# Antibody designs against the S4 domain of pseudouridine synthase D

The starting antibody Fv covered a surface of short strands and loops, where exposed backbone lay among polar, charged and a few aliphatic side chains. That surface belonged to the S4 RNA-binding domain of ribosomal large subunit pseudouridine synthase D from Zymomonas mobilis subsp. mobilis. All structures, and all verdicts on whether binding rose, fell or held, came from computation rather than measurement.

Target sequence: WRLDRALASLITRLSRERLKNLISSGCVSNSQGALVRDPAFKIKSLDCFTVDIPLPRPAHNEPQDIPLEIVFEDE

Starting Fv: VH: EVQLVQSGAEVKKPGESLKISCKGSGYDFDDYALGWVRQMPGKGLEWMGMIIPVTGVARYSPSFQGQVTISADKSITTAYLQWSSLKASDTAMYYCARGHDDDDPNDKPPWGQGTLVTVSS VL: DIVMTQTPLSSPVTLGQPASISCRSSQSSRPEALAKLLSWLQQRPGQPPRLLIYKLSNRVSGVPDRFSGSGAGTDFTLKISRVEAEDVGVYYCMQTLKTPRTFGGGTKVEIK

Predicted complex (target, then binder):
């Protein structure tokens, strides 16, 4: 699977276009600390990624990115 | 040659501020997270947190959240670790370390040489 | 936080003999993913740490093949098939599955 398609299937609140932008802008890193900047990156079994998603403005909290730690399984 | 070069040793008193630096060279600074690791005298390694220089996003271990600030200036390929008010318990060796490209069999992720911080009256 | 527990704390070894270092994690909800994200660091005396093995068993470029990593579930092992003088130092396991990254307490390898 392509990274952008796989993330879109898991993070259904975000469009595939938005996810491509997050990937290319450096919001996706692997568990070893290398950024994955290619939306077409081919996911391998048990690959683990962190996705930094900008939050909607909270009413009384400071805005911050929320990291998602995602592990892809085969199939 | 890929390397991380840290600022020199510091001797400080409790309550003083401090900002130490880690300059990367020989690689694309924007393609890797850069982490900070504490080693207290005679002790093991503790992950403090990391920064993604291209986005400016920093993340912290819960043990260090609110105790330090991690930042970067990508224009000079430099990351920083900063205290607003040092404590004697901050006496330690501090290392920066770059993320690893595990798809490149030739990648050797660099560590800085370490910055010794001594905080005493 | 995932707690990593190393044994032994110290491993005195005769030159040319094998050494074996154990690491155990506190968490097993994703044991296959944890195993794939287990690393080993080496810290020689007076030097910064360096990455030795990543993804359980992959040696970083330039690491001698006498170093090998293995494991399953929450139990992991670093082996040195024939200890050389340059192998003296402290070895740490590290997991990168979950933030914060966590280290084992370290195992000192020394020549007796």
């Amino acid at each position: 699977w392509r990274l952008d398609r796989a993330l879109a299937s898991l993070i259904t609140r975000l469009s595939r276009e938005r996810l491509k932008n997050l990937i290319s802008s450096g919001c996706v890193s692997n568990s070893q600390g290398a950024l994955v900047r290619d939306p077409a990156f081919k996911i391998k079994s048990l690959d683990c990624f962190t996705v930094d998603i900008p939050l909607p403005r909270p009413a009384h909290n400071e805005p911050q990115d929320i990291p998602l730690e995602i592990v892809f399984e085969d199939e | 040659e890929v390397q991380l070069v840290q600022s020199g040793a510091e001797v400080k008193k409790p309550g003083e501020s401090l900002k130490i630096s880690c300059k990367g060279s020989g690689y694309d600074f924007d393609d890797y997270a850069l982490g900070w690791v504490r080693q207290m005298p005679g002790k093991g390694l503790e992950w403090m947190g990391m920064i993604i220089p291209v986005t400016g996003v920093a993340r912290y271990s819960p043990s260090f959240q609110g105790q330090v600030t991690i930042s970067a200036d990508k224009s000079i390929t430099t990351a920083y670790l900063q205290w607003s008010s040092l404590k004697a318990s901050d006496t330690a060796m501090y290392y920066c370390a770059r993320g690893h490209d595990d798809d490149d069999p030739n990648d050797k992720p660099p560590w800085g040489q370490g910055t010794l911080v001594t905080v005493s009256s | 936080d995932i707690v990593m527990t190393q044994t032994p704390l110290s491993s005195p070894v005769t030159l040319g003999q094998p050494a074996s270092i154990s690491c155990r994690s506190s968490q097993s909800s994703r044991p296959e993913a944890l195993a794939k994200l287990l690393s080993w660091l080496q810290q020689r005396p007076g030097q910064p740490p360096r990455l030795l093995i990543y993804k359980l068993s992959n040696r970083v470029s330039g690491v001698p093949d006498r170093f090998s990593g293995s494991g399953a579930g929450t139990d992991f092992t670093l082996k040195i098939s024939r200890v050389e003088a340059e192998d003296v130092g402290v070895y740490y396991c590290m997991q990168t599955l979950k933030t914060p990254r966590t280290f084992g307490g370290g195992t000192k390898v020394e020549i007796k």

Numbering is sequential along each chain. Antibody residues are labelled VH or VL, and unlabelled residues are the target's. Each design was made from the current lead, initially the starting Fv.

1. Leucine in place of VH Gly99, with arginine in place of VL Thr99, scored far below the starting Fv and was dropped. The glycine had only grazed Gln32 and Gly33, while the threonine had hydrogen-bonded to Glu69. No reliable pose emerged for the new design. Leucine may have needed more room than the glycine left, but neither replacement could be blamed alone.

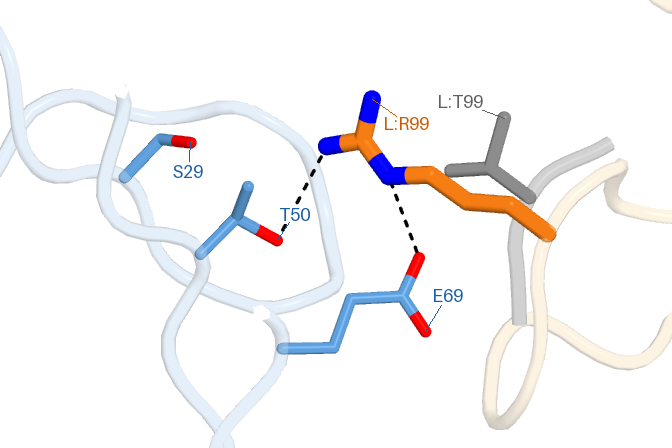
Arginine (orange) in place of VL Thr99 (gray), with target Ser29, Thr50 and Glu69 in blue. Throughout, dashed lines are the polar contacts of just the one model drawn; the text follows the consensus of the predictions, so the two can differ.

2. Threonine in place of VH Asp30 and proline in place of VH Val54 were predicted to strengthen binding slightly, and this design became the current lead. Threonine kept the backbone hydrogen bond to Arg37 and also bonded to it through its side chain. Proline rested against Leu35, which valine had merely brushed. Nearby, VH Arg59 left Pro67 and gained a hydrogen bond to Ser29. Either the polar contacts or the closer nonpolar fit could have supplied the gain.

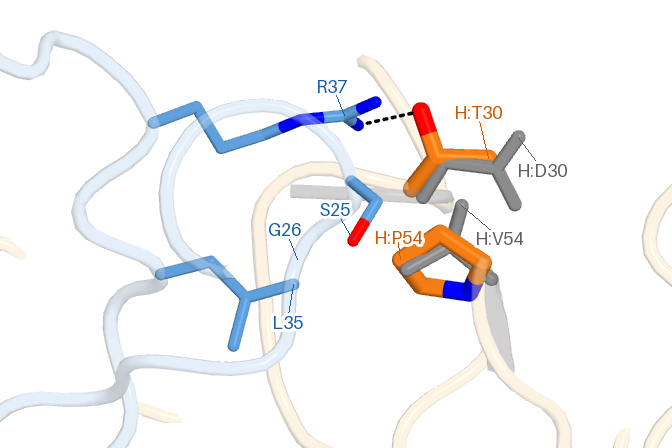
Proline in place of VH Val54 and threonine in place of VH Asp30, with target Ser25, Gly26, Leu35 and Arg37.

3. Asparagine in place of VH Ala33, glutamine in place of VH His100 and valine in place of VL Leu37 made the Fv far less likely to bind, by the model, and were discarded. The backbone hydrogen bonds to Gly33 and Gln32 survived. However, the shorter valine reached only Cys48, losing Ser31, and VH Thr30, VH Ile52 and VH Thr55 lost contacts with Arg37, Leu35 and Gly26, respectively. A larger residue against Gly33 may have displaced the VH loops, though its effect was not isolated.

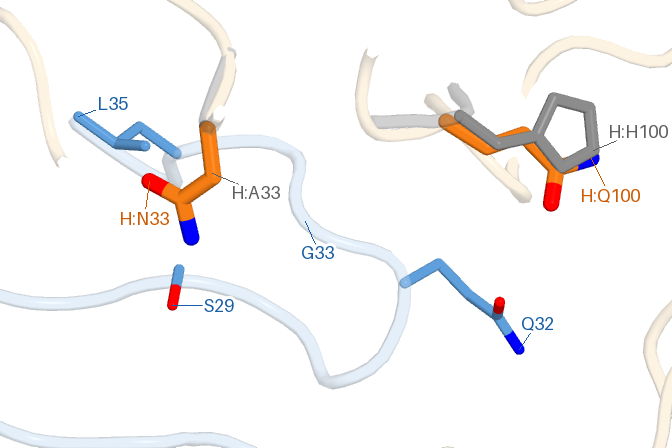
Glutamine in place of VH His100 and asparagine in place of VH Ala33, with target Ser29, Gln32, Gly33 and Leu35.

4. Phenylalanine in place of VH Tyr32 and arginine in place of VL Lys98 were predicted to be tolerated, leaving the current lead unchanged. Phenylalanine lay against Ala34 as tyrosine had, suggesting that the hydroxyl was dispensable. The lysine had scarcely reached Glu69, and arginine found no lasting partner. Glu69 traded its hydrogen bonds with VL Thr99 for a salt bridge with VL Arg30, perhaps an even exchange.

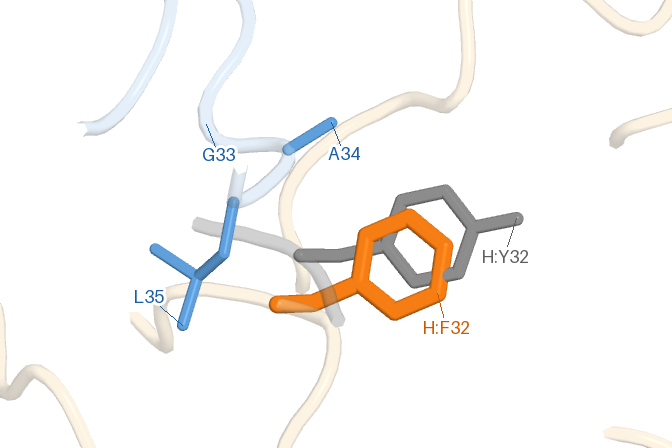
Phenylalanine in place of VH Tyr32, with target Gly33, Ala34 and Leu35.

5. A design with valine in place of both VH Ile52 and VH Pro54, and serine in place of VH Asp103, scored about level with the current lead and was not kept. VH Val52 still met Leu35, but VH Val54 only skimmed it, and serine gave up the salt bridge to Lys44. That bridge appeared dispensable, although new packing by VH Arg59 on Pro67 and VL Arg101 on Gln32 may have offset the losses.

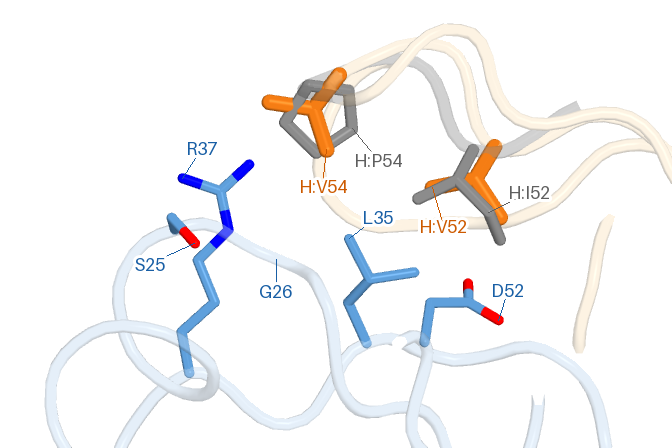
Valine in place of VH Pro54 and VH Ile52, with target Gly26, Leu35, Arg37 and Asp52.

6. Glutamate in place of VH Thr30 left predicted binding about the same, so threonine stayed. The side-chain hydrogen bond to Arg37 disappeared, and glutamate formed no salt bridge despite its complementary charge. The backbone bond persisted and was probably the more important part of this contact.

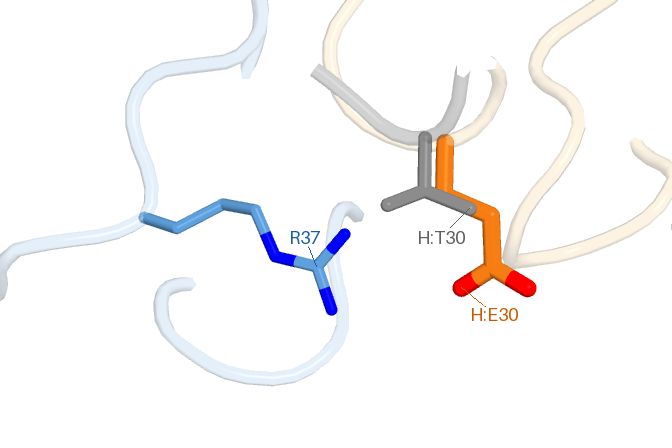
Glutamate in place of VH Thr30, with target Arg37.

7. With valine in place of VH Asp31 and methionine in place of VL Leu97, the Fv was about as likely to bind, by the model, and the current lead stood. Valine preserved the aspartate's main-chain hydrogen bond with Leu35, which may explain why such different chemistry was accepted. Methionine, like leucine, made only glancing contact near Cys48 and Glu69.

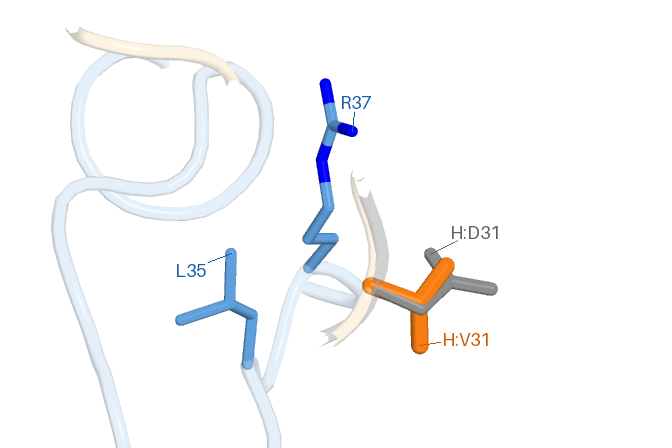
Valine in place of VH Asp31, with target Leu35 and Arg37.

8. Tyrosine in place of VH Ala33, isoleucine in place of VL Arg30 and tryptophan in place of VL Glu32 were together predicted to be severely damaging, and none was retained. The alanine had sat against Gly33, bonded backbone to backbone. The arginine had touched Val71 and formed a salt bridge with Glu73, while the glutamate had lightly brushed Leu46. The new complex could not be placed with confidence, so crowding by tyrosine at Gly33 remained only a plausible cause.

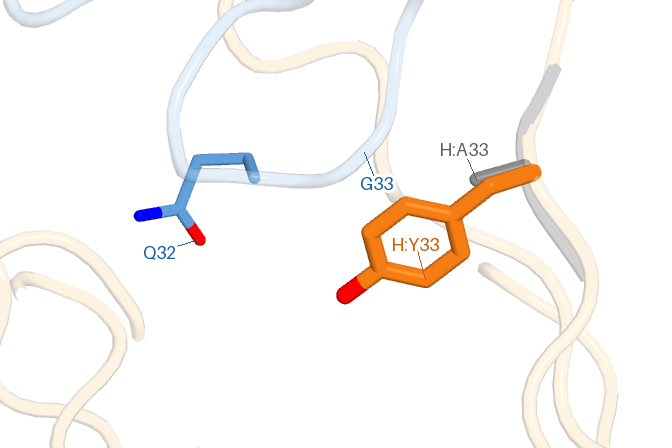
Tyrosine in place of VH Ala33, with target Gln32 and Gly33.

9. Valine in place of VH Ile52, asparagine in place of VH Asp103 and glutamate in place of VL Thr99 scored slightly above the current lead, and all were carried forward. Valine maintained the packing on Leu35, whereas asparagine lost the salt bridge to Lys44. Glutamate kept the backbone hydrogen bond to Glu69 but brought a like charge close to it. Although VH Arg59 regained Pro67, the contacts did not readily explain the gain.

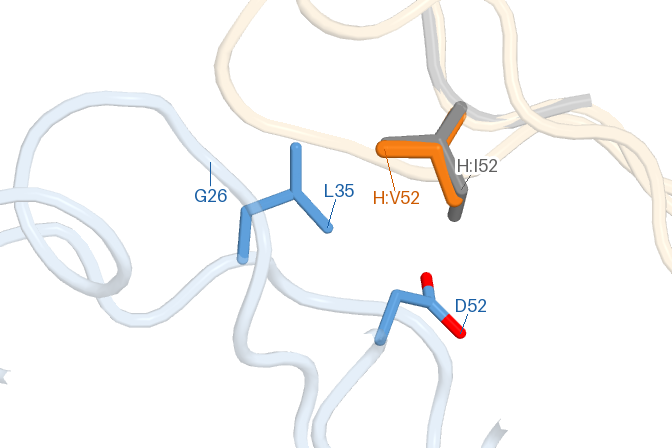
Valine in place of VH Ile52, with target Gly26, Leu35 and Asp52.

10. Isoleucine in place of VH Val52, lysine in place of VH His100 and proline in place of VH Asp101 were predicted to weaken binding and were set aside. Packing on Leu35 and the backbone bond with Gln32 both held, and proline, like aspartate, hardly met the target. Elsewhere, despite some new polar contacts, VH Asp102 approached the similarly charged Asp47, VL Lys36 left Leu46, and VL Glu99 lost its backbone bond to Glu69. The lysine or the rigid proline may have reshaped CDR-H3.

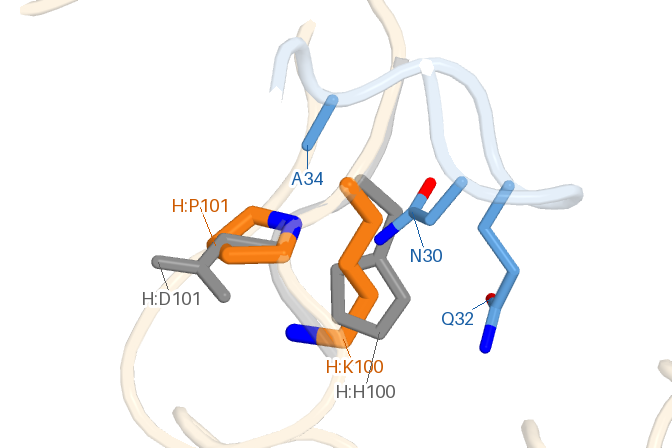
Lysine in place of VH His100 and proline in place of VH Asp101, with target Asn30, Gln32 and Ala34.

11. Asparagine in place of VL Leu37 was predicted to be advantageous, and this design became the current lead. Leucine had leaned on Ser31 and Cys48, whereas the similarly sized amide hydrogen-bonded to Ser31 and Gln32. The gain belonged to this replacement alone, probably because it gave a polar target loop partners that a hydrocarbon could not provide.

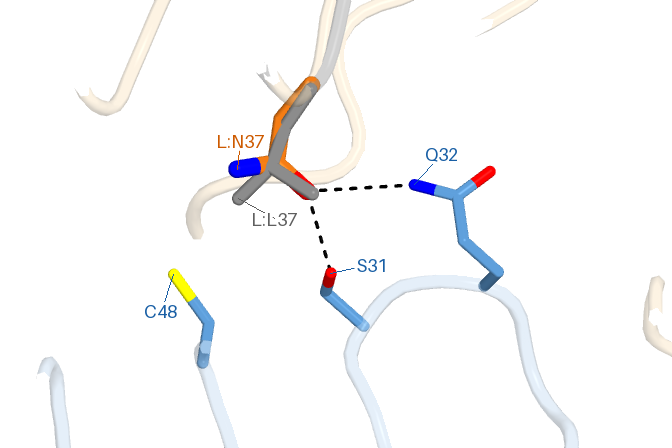
Asparagine in place of VL Leu37, with target Ser31, Gln32 and Cys48.

12. Aspartate in place of VH Thr30 and serine in place of VL Lys36 made little difference to predicted binding and were not adopted. Aspartate held Arg37 through the backbone bond alone, as glutamate had earlier. Serine still touched Leu46, suggesting that this contact needed neither the length nor the charge of lysine.

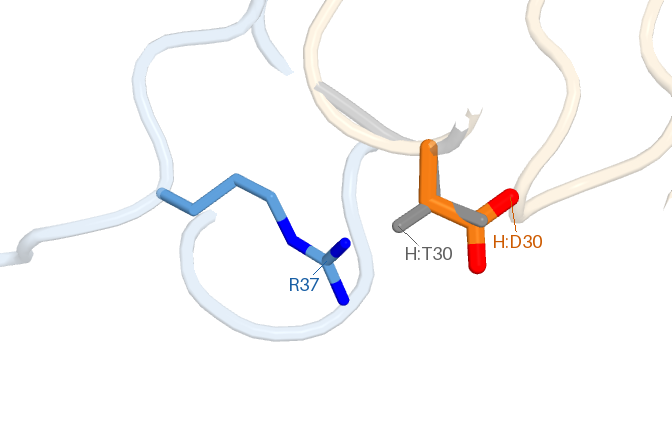
Aspartate in place of VH Thr30, with target Arg37.

13. Asparagine in place of VH Asp28, isoleucine in place of VH Leu34 and glutamate in place of VL Lys36 scored on a par with the current lead, which was retained. Neither VH position engaged the target steadily before or after. Glutamate lay against Leu46 as lysine had, and the charge reversal presumably mattered little beside a nonpolar partner.

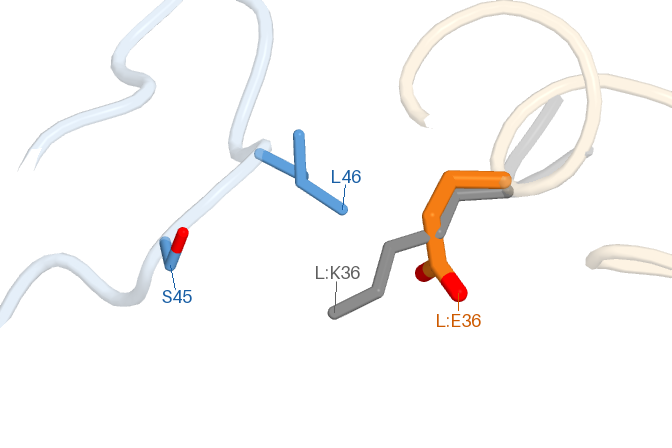
Glutamate in place of VL Lys36, with target Ser45 and Leu46.

14. Arginine in place of VL Asn37 was predicted to be tolerated without benefit, so asparagine remained. Arginine kept a hydrogen bond to Ser31 and lost the one to Gln32, instead bonding to the Leu46 backbone and resting on Cys48. Bonds from VH Asp102 to Asn30 and VL Glu99 to Glu69 also lapsed. The shared bond to Ser31 supported the idea that polarity mattered more here than size.

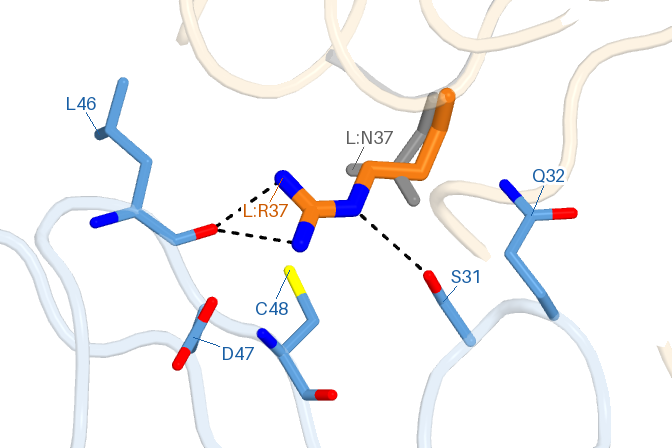
Arginine in place of VL Asn37, with target Ser31, Gln32, Leu46 and Cys48.

15. Asparagine in place of VL Arg30 left the Fv about equally likely to bind, by the model, and was not taken up. Arginine had only skirted Val71 in the current lead, while asparagine hydrogen-bonded to the backbone of Pro63. VH Val57 switched from Asp65 to Glu73, and VH Arg59 from Pro67 to Val71. So much rearrangement with so little effect suggested that this stretch of the target was loosely positioned.

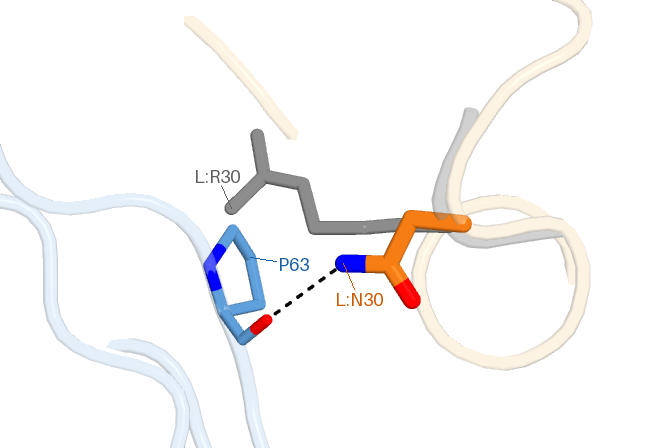
Asparagine in place of VL Arg30, with the old binder laid onto the new pose beside target Pro63.

The best design overall was design 11, which scored far above the starting Fv, with moderate confidence in its modelled interface. It carried VH Thr30, VH Val52, VH Pro54, VH Asn103, VL Asn37 and VL Glu99.

Final Fv: VH: EVQLVQSGAEVKKPGESLKISCKGSGYDFTDYALGWVRQMPGKGLEWMGMIVPPTGVARYSPSFQGQVTISADKSITTAYLQWSSLKASDTAMYYCARGHDDNDPNDKPPWGQGTLVTVSS VL: DIVMTQTPLSSPVTLGQPASISCRSSQSSRPEALAKNLSWLQQRPGQPPRLLIYKLSNRVSGVPDRFSGSGAGTDFTLKISRVEAEDVGVYYCMQTLKEPRTFGGGTKVEIK

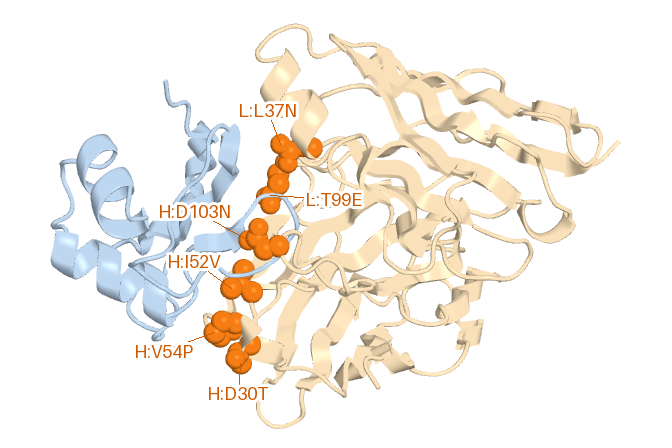
The whole final complex, with the target pale blue, the binder pale orange and side chains that differ from the start as orange spheres.

The predictions favored a binder that follows the target's backbone from Ser31 to Leu35. VH Asp31, VH Ala33 and VH His100 paired main chain to main chain with Leu35, Gly33 and Gln32, while VL Arg101 bonded to the backbone of Ser31 and Gln32. The clearest side-chain preference was for a hydrogen-bonding residue at VL 37, facing Ser31. Around this core, the favored design placed an aromatic ring at VH 32 against Ala34, compact nonpolar residues at VH 52 and VH 54 against Leu35, and VH Arg59 in a salt bridge with Asp52, although that arginine was never varied. VH 30, VH 31, VH 103 and VL 36 accepted varied chemistry, and a salt bridge to Lys44 seemed optional. The predictions argued against larger residues at VH Ala33 and VH Gly99, and against lysine with proline at VH 100 and VH 101, though each warning rested on designs with several replacements.